Sequence edits in a nanobody designed against a bacterial GIY-YIG protein

The target is a bacterial GIY-YIG domain-containing protein.

Target sequence: MYKVYILVSQKDGSLYTGVTEDLIERLKAHNSGSSKYSSSKRPFKIAWYCVFKDKLKALQFEKYLKQGSGFAFARKHLI

Starting nanobody, numbered sequentially: QVQLVESGGGLVQAGGSLRLSCAASGFTFSGYQMGWYRQAPGKQRELVAAIHPGGITDYADFVEGRFTISRGNAKNTVYLQMNSLSVEDTAVYYCATPLVTRGGEIIEYWGQGTQVTVSS

The predicted pose of the binder on its target:
């Protein structure tokens, strides 16, 4: 099962989108400072997630959420 | 309070059809994935179908095109149309939703279930 997720930075409200098989472990990694991209924005909370059976559908949905139209969709409908 | 209430179960002959409904309340329905699961006696609960925000669907392999999940966001209701039912489809059917609390915790809410019994 593949989880597509959106995190929200508690410092500046910015969003991070990803996909993982273990969302709790991934959140810990984002908050532990092991990621250069997220280090200046810690801590994060989970804002939203969904669960896909099909990996390709999960990856396509993640890609959609990272695009301009998908980002607007997420801000309007998901968070 | 999050609440999920299934309905539409019952007794049906093999080859027949049923439509299950799950009325949802206590959360912003349109923003969350909804799922149907089933549990037969002595078996573990298994995914039947899921519908994501934006209408993307997932089905278990055993569905084989026989079932259709849909959602009515205006009615806060998710549906499962089940066609070509067989005895192997006999189970309690549950709806469920993966939610996030205000504190950022993931949680799963489940309905009480509705019995589907398929007779040969």
């Amino acid at each position: 099962m593949y989880k597509v997720y959106i995190l929200v930075s508690q410092k500046d409200g910015s969003l991070y989108t990803g996909v993982t098989e273990d969302l709790i472990e991934r959140l810990k990694a984002h908050n532990s400072g092991s990621s250069k991209y997220s280090s200046s924005k810690r801590p994060f909370k989970i804002a939203w997630y969904c669960v896909f059976k099909d990996k390709l559908k999960a990856l396509q949905f993640e890609k959609y959420l990272k695009q301009g139209s998908g980002f607007a969709f997420a801000r309007k409908h998901l968070i | 309070q999050v609440q999920l209430v299934e309905s539409g179960g019952g007794l049906v002959q093999a080859g027949g059809s049923l439509r299950l409904s799950c009325a949802a309340s206590g959360f912003t329905f349109s923003g969350y994935q909804m799922g149907w699961y089933r549990q037969a006696p002595g078996k573990q609960r298994e995914l039947v179908a899921a519908i994501h925000p934006g209408g993307i669907t997932d089905y278990a392999d055993f569905v084989e095109g026989r079932f259709t999940i849909s959602r009515g966001n205006a009615k806060n209701t998710v549906y499962l149309q089940m066609n070509s039912l067989s005895v192997e489809d006999t189970a309690v059917y549950y709806c469920a939703t993966p939610l996030v609390t205000r504190g950022g915790e993931i949680i799963e809410y489940w309905g009480q279930g509705t019995q589907v019994t398929v007779s040969s």

All structures and effects described here come from computational prediction of the interface, not from measurement.

Step 1 applies Gly31→Asn/Tyr32→Arg/Asp58→Leu/Tyr59→Gly to the starting nanobody, the first parent. The Gly31 backbone hydrogen-bonds to target Trp48 and Asp58 to the backbone of target Lys53, while both tyrosines only graze the target. The variant ranks far worse and has no reliable bound pose. Leucine cannot make the aspartate's hydrogen bond, which may contribute, but no edit is isolated.

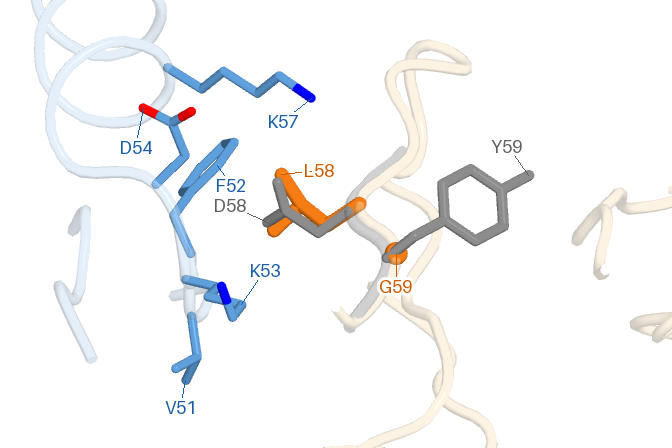
Asp58→Leu/Tyr59→Gly laid onto the parent's pose near target Lys53 and Asp54, with old side chains gray, new ones orange and target residues blue. These views use one predicted model apiece and draw its polar contacts as dashes; the text goes by what most predictions agree on, which may be fewer bonds.

Step 2, Gly103→Lys, changes a CDR3 residue that brushes target Lys45. It scores level with the parent and is not kept. The lysine remains peripheral; elsewhere, binder Ile106 gains target Leu23, while binder His52 loses its contacts with target Cys50 and Val51.

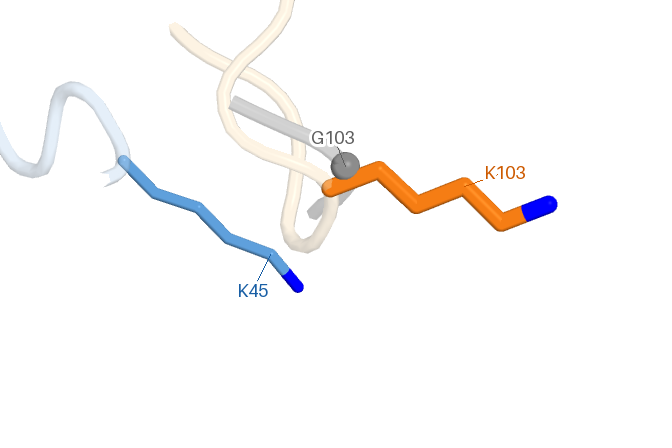
Gly103→Lys beside target Lys45.

Step 3 makes Thr57→Val in CDR2, where the backbone hydrogen-bonds to target Lys57. The ranking hardly moves, and threonine stays. Valine keeps the bond, as expected for a main-chain interaction.

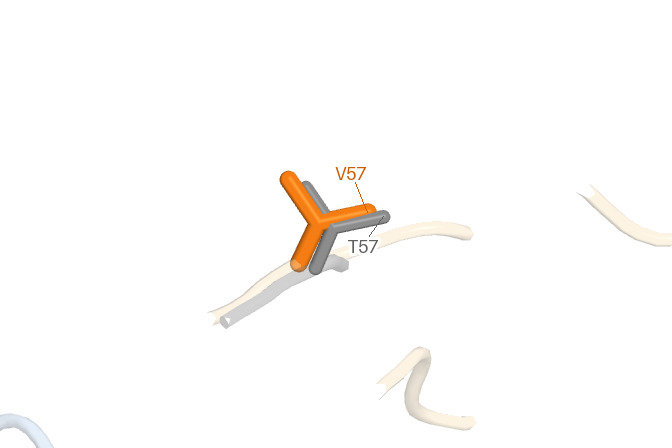
Thr57→Val, with no target residue near enough to draw.

In step 4, Gly104→Tyr replaces a CDR3 glycine lying lightly against target Lys45 and Ile46. The calculation strongly disfavors it. No dependable pose emerges; the loop may lack room for a ring or need glycine's backbone freedom.

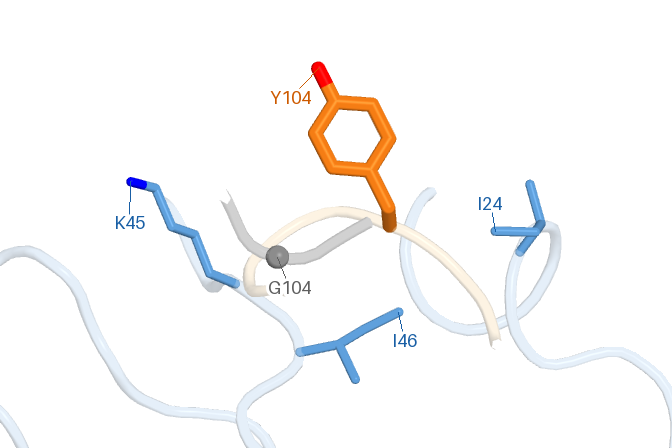
Gly104→Tyr laid onto the parent's pose near target Ile24, Lys45 and Ile46.

Step 5, Val100→Leu, alters a CDR3 side chain resting on the target strand from Ile46 to Tyr49. The variant is predicted to bind far more weakly and cannot be placed with confidence. Since both residues are hydrophobic, this site probably selects for shape as well.

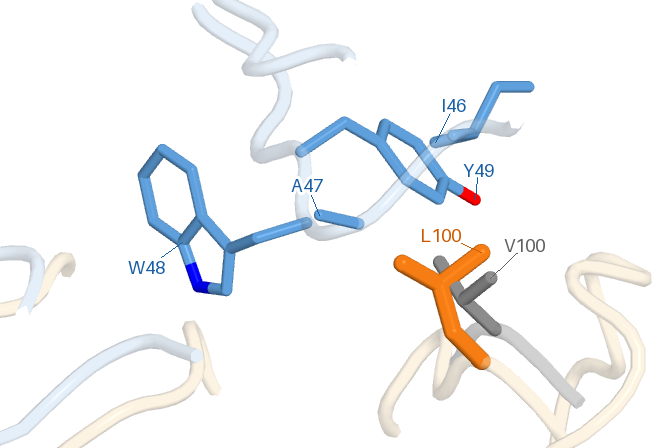
Val100→Leu with target Ile46, Ala47, Trp48 and Tyr49.

Step 6 introduces Gly54→Leu in CDR2, where glycine scarcely reaches target Phe73. The variant scores above the parent and replaces it. Leucine packs against target Phe61, Tyr64 and Phe73, and covering these aromatic helix residues likely explains the gain. Binder Ile56 and Ile106 also pick up target Lys57 and Leu23, respectively.

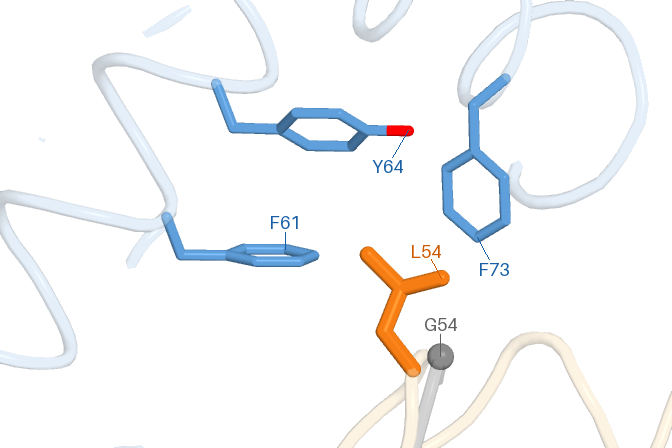
Gly54→Leu with target Phe61, Tyr64 and Phe73.

Step 7 combines Tyr59→Ser/Val100→Ile/Ile106→Met/Ile107→Leu. Val100 sits on the target strand, Ile106 contacts target Leu23, Ile46 and Tyr49, and the other two are marginal. The combination ranks worse and is dropped. Ile100 retains the strand contacts and Met106 adds target Ile24, so the contacts do not explain the loss.

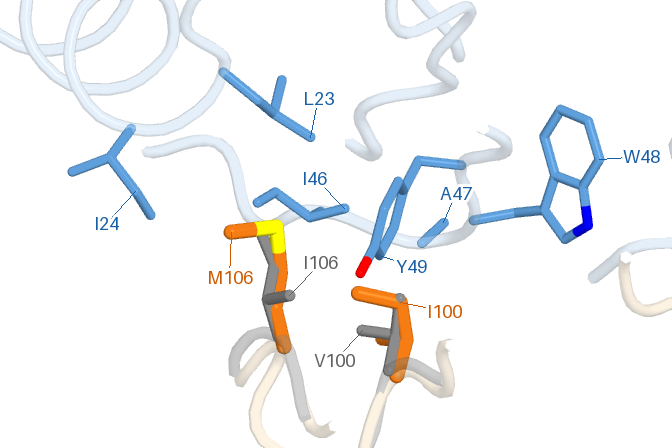
Val100→Ile/Ile106→Met with target Leu23, Ile24 and Ile46 through Tyr49.

Step 8, Tyr32→Leu, removes a CDR1 ring that leans on target Trp48 in the current parent. Predicted binding is essentially unchanged, and the parent stands. Leucine makes no lasting target contact, suggesting that the tyrosine's packing adds little.

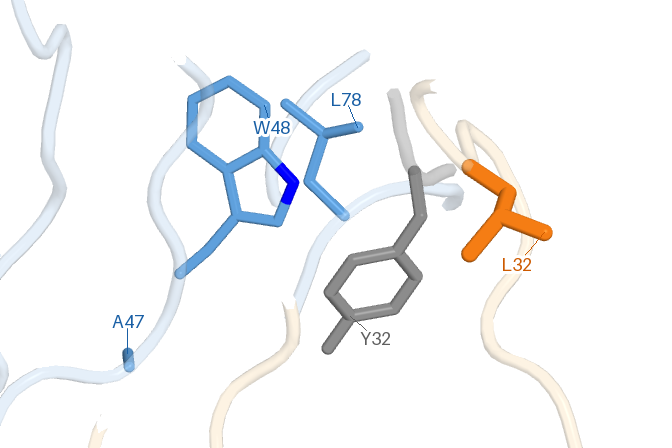
Tyr32→Leu near target Ala47, Trp48 and Leu78.

Step 9 makes Tyr32→His at the same contact with target Trp48. This edit is favored by the calculation and carried forward. Histidine only skims the tryptophan, and binder Ile106 loses target Leu23, so the contacts offer no explanation. Because leucine was neutral, the benefit may involve histidine's small polar ring rather than removal of tyrosine alone.

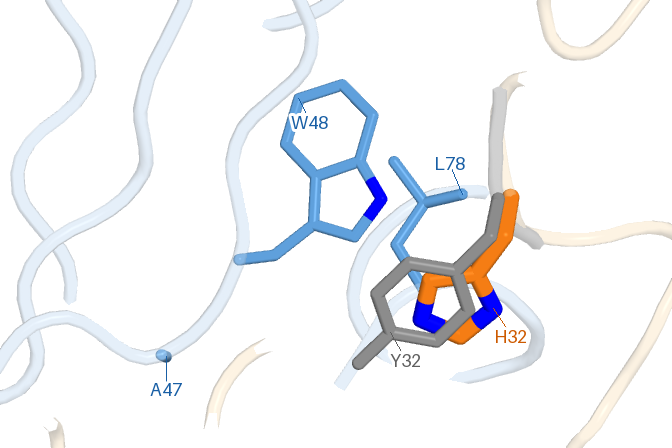
Tyr32→His near target Ala47, Trp48 and Leu78.

Step 10 introduces His52→Val/Asp58→Glu/Gly103→Lys/Ile106→Pro. His52 lies against target Cys50 and Phe52 and hydrogen-bonds to the target Val51 backbone, while Asp58 bonds to the backbone of target Lys53 and Asp54. Gly103 is peripheral, and Ile106 contacts target Ile24, Ile46 and Tyr49. The variant is predicted to bind more tightly and becomes the parent. Val52 keeps the packing without the hydrogen bond, Glu58 keeps its bonds and adds target Phe52 and Lys57, Pro106 adds target Leu23, and Lys103 has no stable partner. Glutamate's reach or a stiffer CDR3 could help, but this step cannot separate the edits.

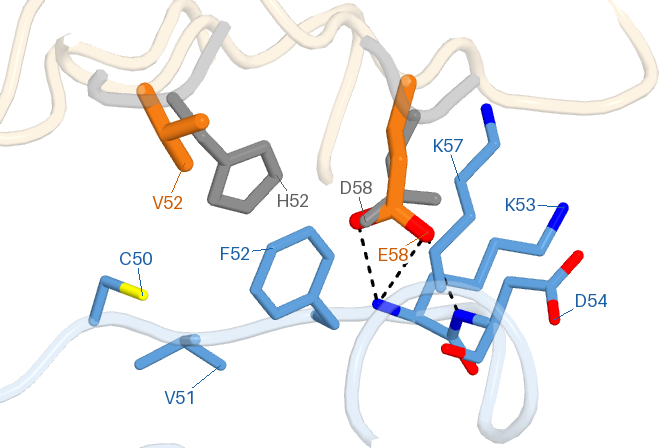
His52→Val/Asp58→Glu with target Cys50 through Asp54 and Lys57.

Step 11 applies Gln33→Trp/Pro98→Met/Gly104→Ile/Pro106→Val. Gln33 hydrogen-bonds to the target Val51 backbone, both prolines contact target Tyr49, and Gly104 grazes target Ile46. The variant scores far below the parent, with no reliable pose. Losing the glutamine's bond is a plausible cause, as is bulk at position 104, given step 4.

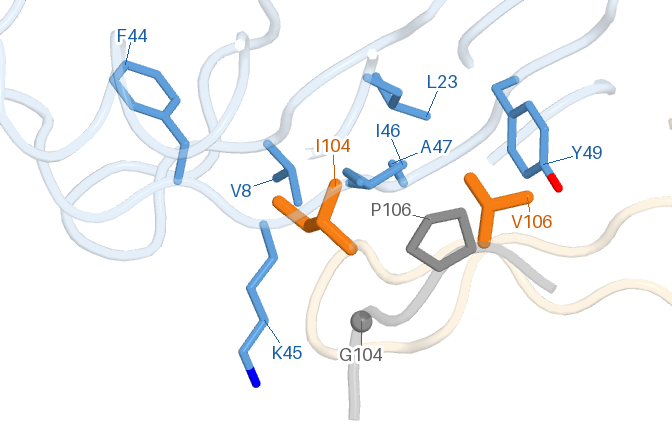
Gly104→Ile/Pro106→Val laid onto the parent's pose near target Leu23, Lys45, Ile46 and Tyr49.

Step 12, Gly31→Trp, adds a side chain where the CDR1 backbone bonds to target Trp48. It ranks worse. The bond survives and the new ring reaches target Phe73 and His77, but binder Pro53 loses target Leu78. The added bulk may disturb neighboring packing that is worth more than the new contacts.

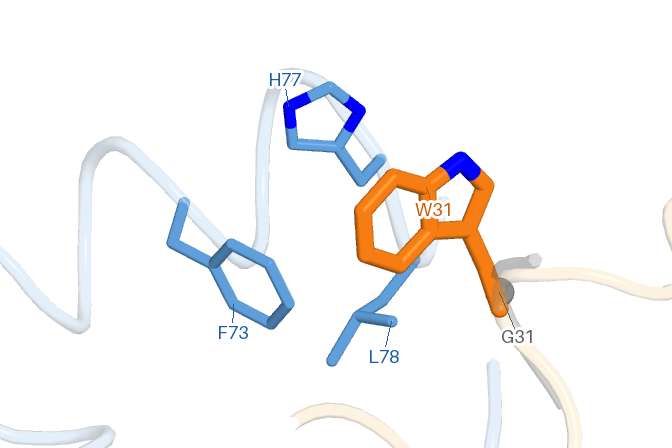
Gly31→Trp with target Phe73, His77 and Leu78.

Step 13 is the reversion Glu58→Asp, at a residue touching target Phe52, Lys53, Asp54 and Lys57. The two designs rank about equally, and glutamate stays. Aspartate preserves the bonds to the target backbone despite sitting near the like charge of target Asp54. The gain in step 10 therefore probably owes little to glutamate's length.

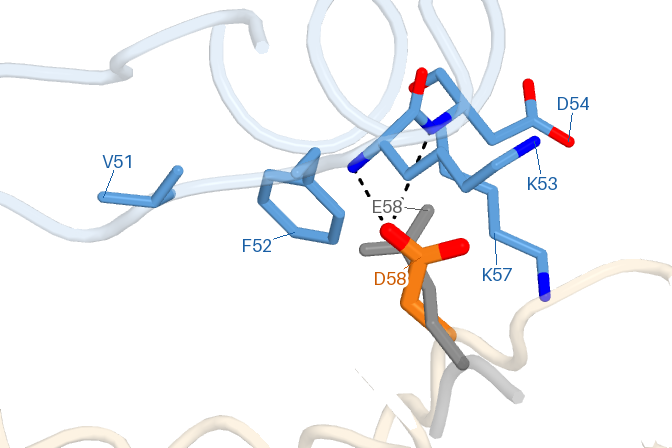
Glu58→Asp with target Phe52, Lys53, Asp54 and Lys57.

Step 14 combines Gly31→Tyr/Leu54→Ile/Leu99→Gln/Pro106→Lys. Gly31 bonds to target Trp48, Leu54 covers the target's aromatic patch, Leu99 brushes target Tyr49, and Pro106 rests on target Leu23, Ile24, Ile46 and Tyr49. The set is strongly disfavored, and its placement is uncertain. Bulk at position 31 and a charge at the hydrophobic contact of position 106 are possible causes.

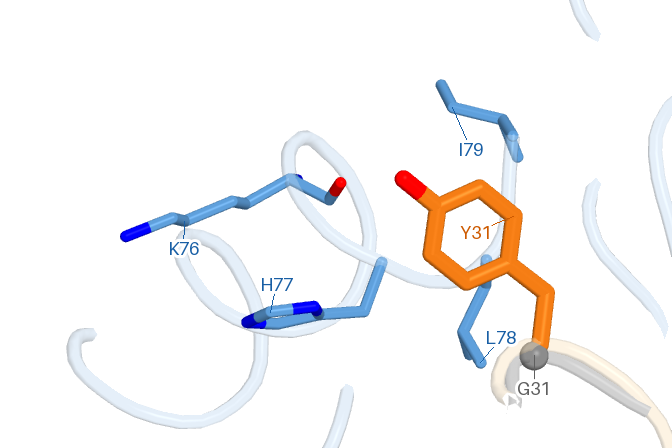
Gly31→Tyr laid onto the parent's pose near target Lys76 through Ile79.

Step 15 makes Gly31→Tyr/Leu54→Met/Thr57→Asn/Leu99→Lys, revisiting three of those sites along with Thr57, whose backbone bonds to target Lys57. The variant is predicted to bind more weakly. Tyr31 hydrogen-bonds to target His77, but Met54 misses target Phe61 and binder Asp61 loses its salt bridge to target Lys53. Binder Pro53 again loses target Leu78, as in step 12, hinting that the ring at position 31 shares the blame.

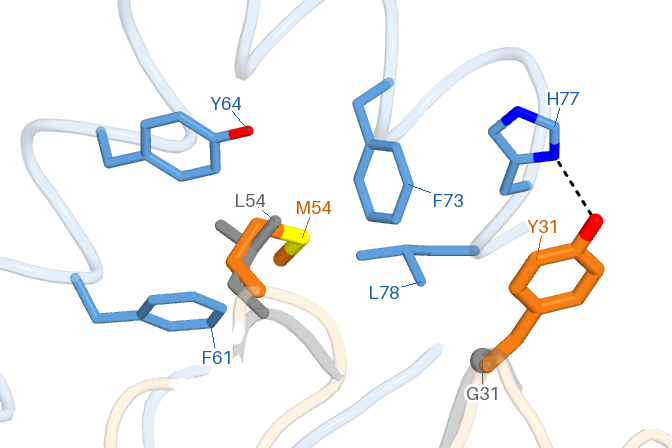
Gly31→Tyr/Leu54→Met with target Phe61, Tyr64, Phe73, His77 and Leu78.

In step 16, Ile107→Leu changes a CDR3 residue whose backbone now hydrogen-bonds to target Tyr49. The calculation shows no clear preference, so isoleucine remains. Leucine makes only glancing contact there, which suggests that the bond is dispensable.

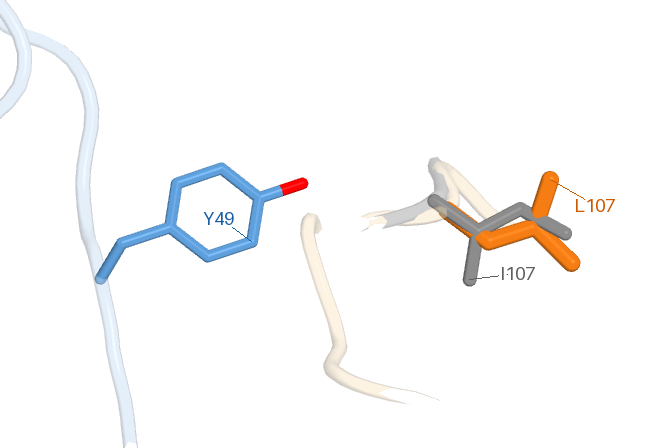
Ile107→Leu beside target Tyr49.

Step 17, Leu54→Arg, replaces the side chain covering target Phe61, Tyr64 and Phe73. It scores on a par with the parent and is not adopted. Arginine loses target Phe61 but packs against the other two rings and hydrogen-bonds to the tyrosine, an apparently even trade.

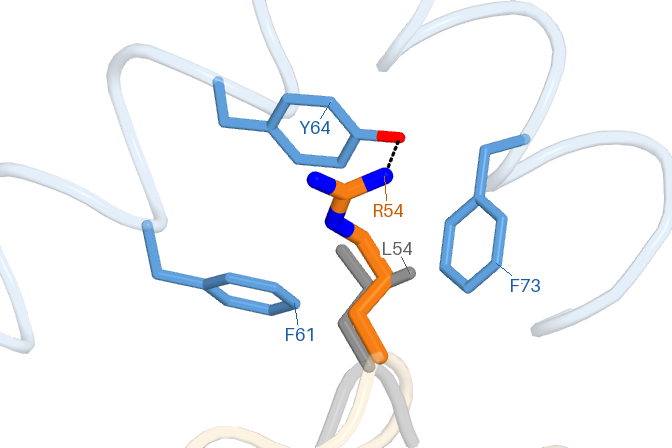
Leu54→Arg with target Phe61, Tyr64 and Phe73.

Step 18 makes Val100→Asp, where valine contacts target Ile46, Trp48 and Tyr49. The variant ranks far worse. Aspartate retains only target Ile46, probably because a carboxylate is costly to bury against this largely nonpolar surface.

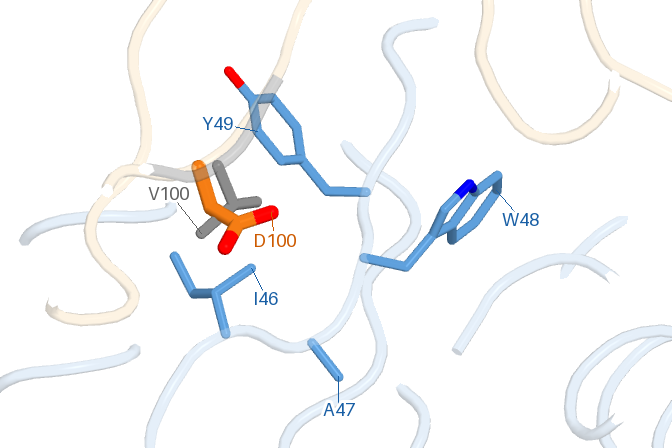
Val100→Asp with target Ile46 through Tyr49.

Step 19 is the reversion His32→Tyr, where histidine lightly touches target Trp48. It scores below the parent. Tyrosine regains its packing on the tryptophan, so, as in step 9, more contact here does not bring a better ranking.

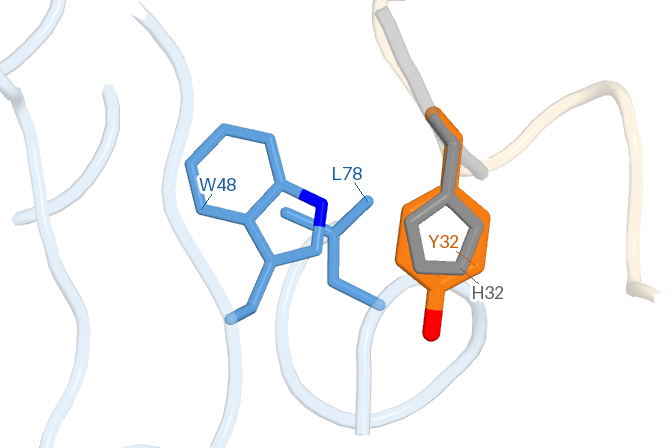
His32→Tyr near target Trp48 and Leu78.

The best design is the parent from step 10, carrying Tyr32→His/His52→Val/Gly54→Leu/Asp58→Glu/Gly103→Lys/Ile106→Pro. It ranks far better than the start, and its interface is predicted with moderate confidence.

Final sequence: QVQLVESGGGLVQAGGSLRLSCAASGFTFSGHQMGWYRQAPGKQRELVAAIVPLGITEYADFVEGRFTISRGNAKNTVYLQMNSLSVEDTAVYYCATPLVTRKGEPIEYWGQGTQVTVSS

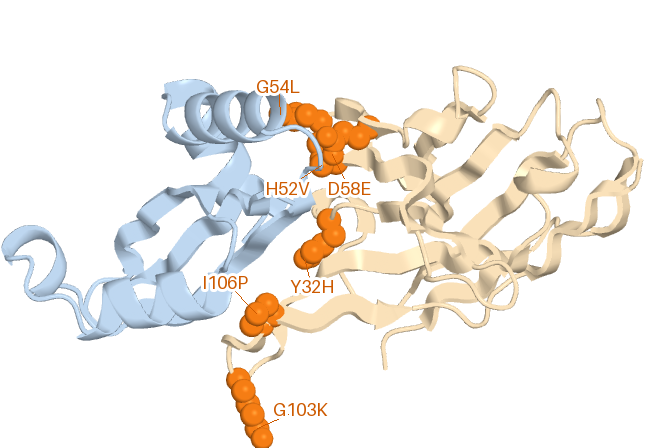
The final complex, with the target pale blue, the binder pale orange and side chains that differ from the start as orange spheres.

The predictions favor a binder that follows the target strand from Ile46 to Phe52 and covers the hydrophobic patches beside it. Binder position 100 prefers valine, with both leucine and aspartate strongly disfavored. Position 54 benefits from a side chain that reaches target Tyr64 and Phe73, and leucine and arginine serve about equally. Binder Val52, Pro53, Ile56, Pro98 and Pro106 supply further nonpolar packing, although none is tested alone. The modelled polar anchors are binder Gln33 and either acidic residue at 58, which bond to the target backbone, and binder Asp61, which pairs with target Lys53.

The predictions also favor histidine over tyrosine at binder position 32, and glycine over large rings at 31 and 104, whereas 57, 103 and 107 tolerate the single edits tried. They argue against adding bulk merely to gain contacts, and against putting an acidic side chain on the strand's nonpolar face.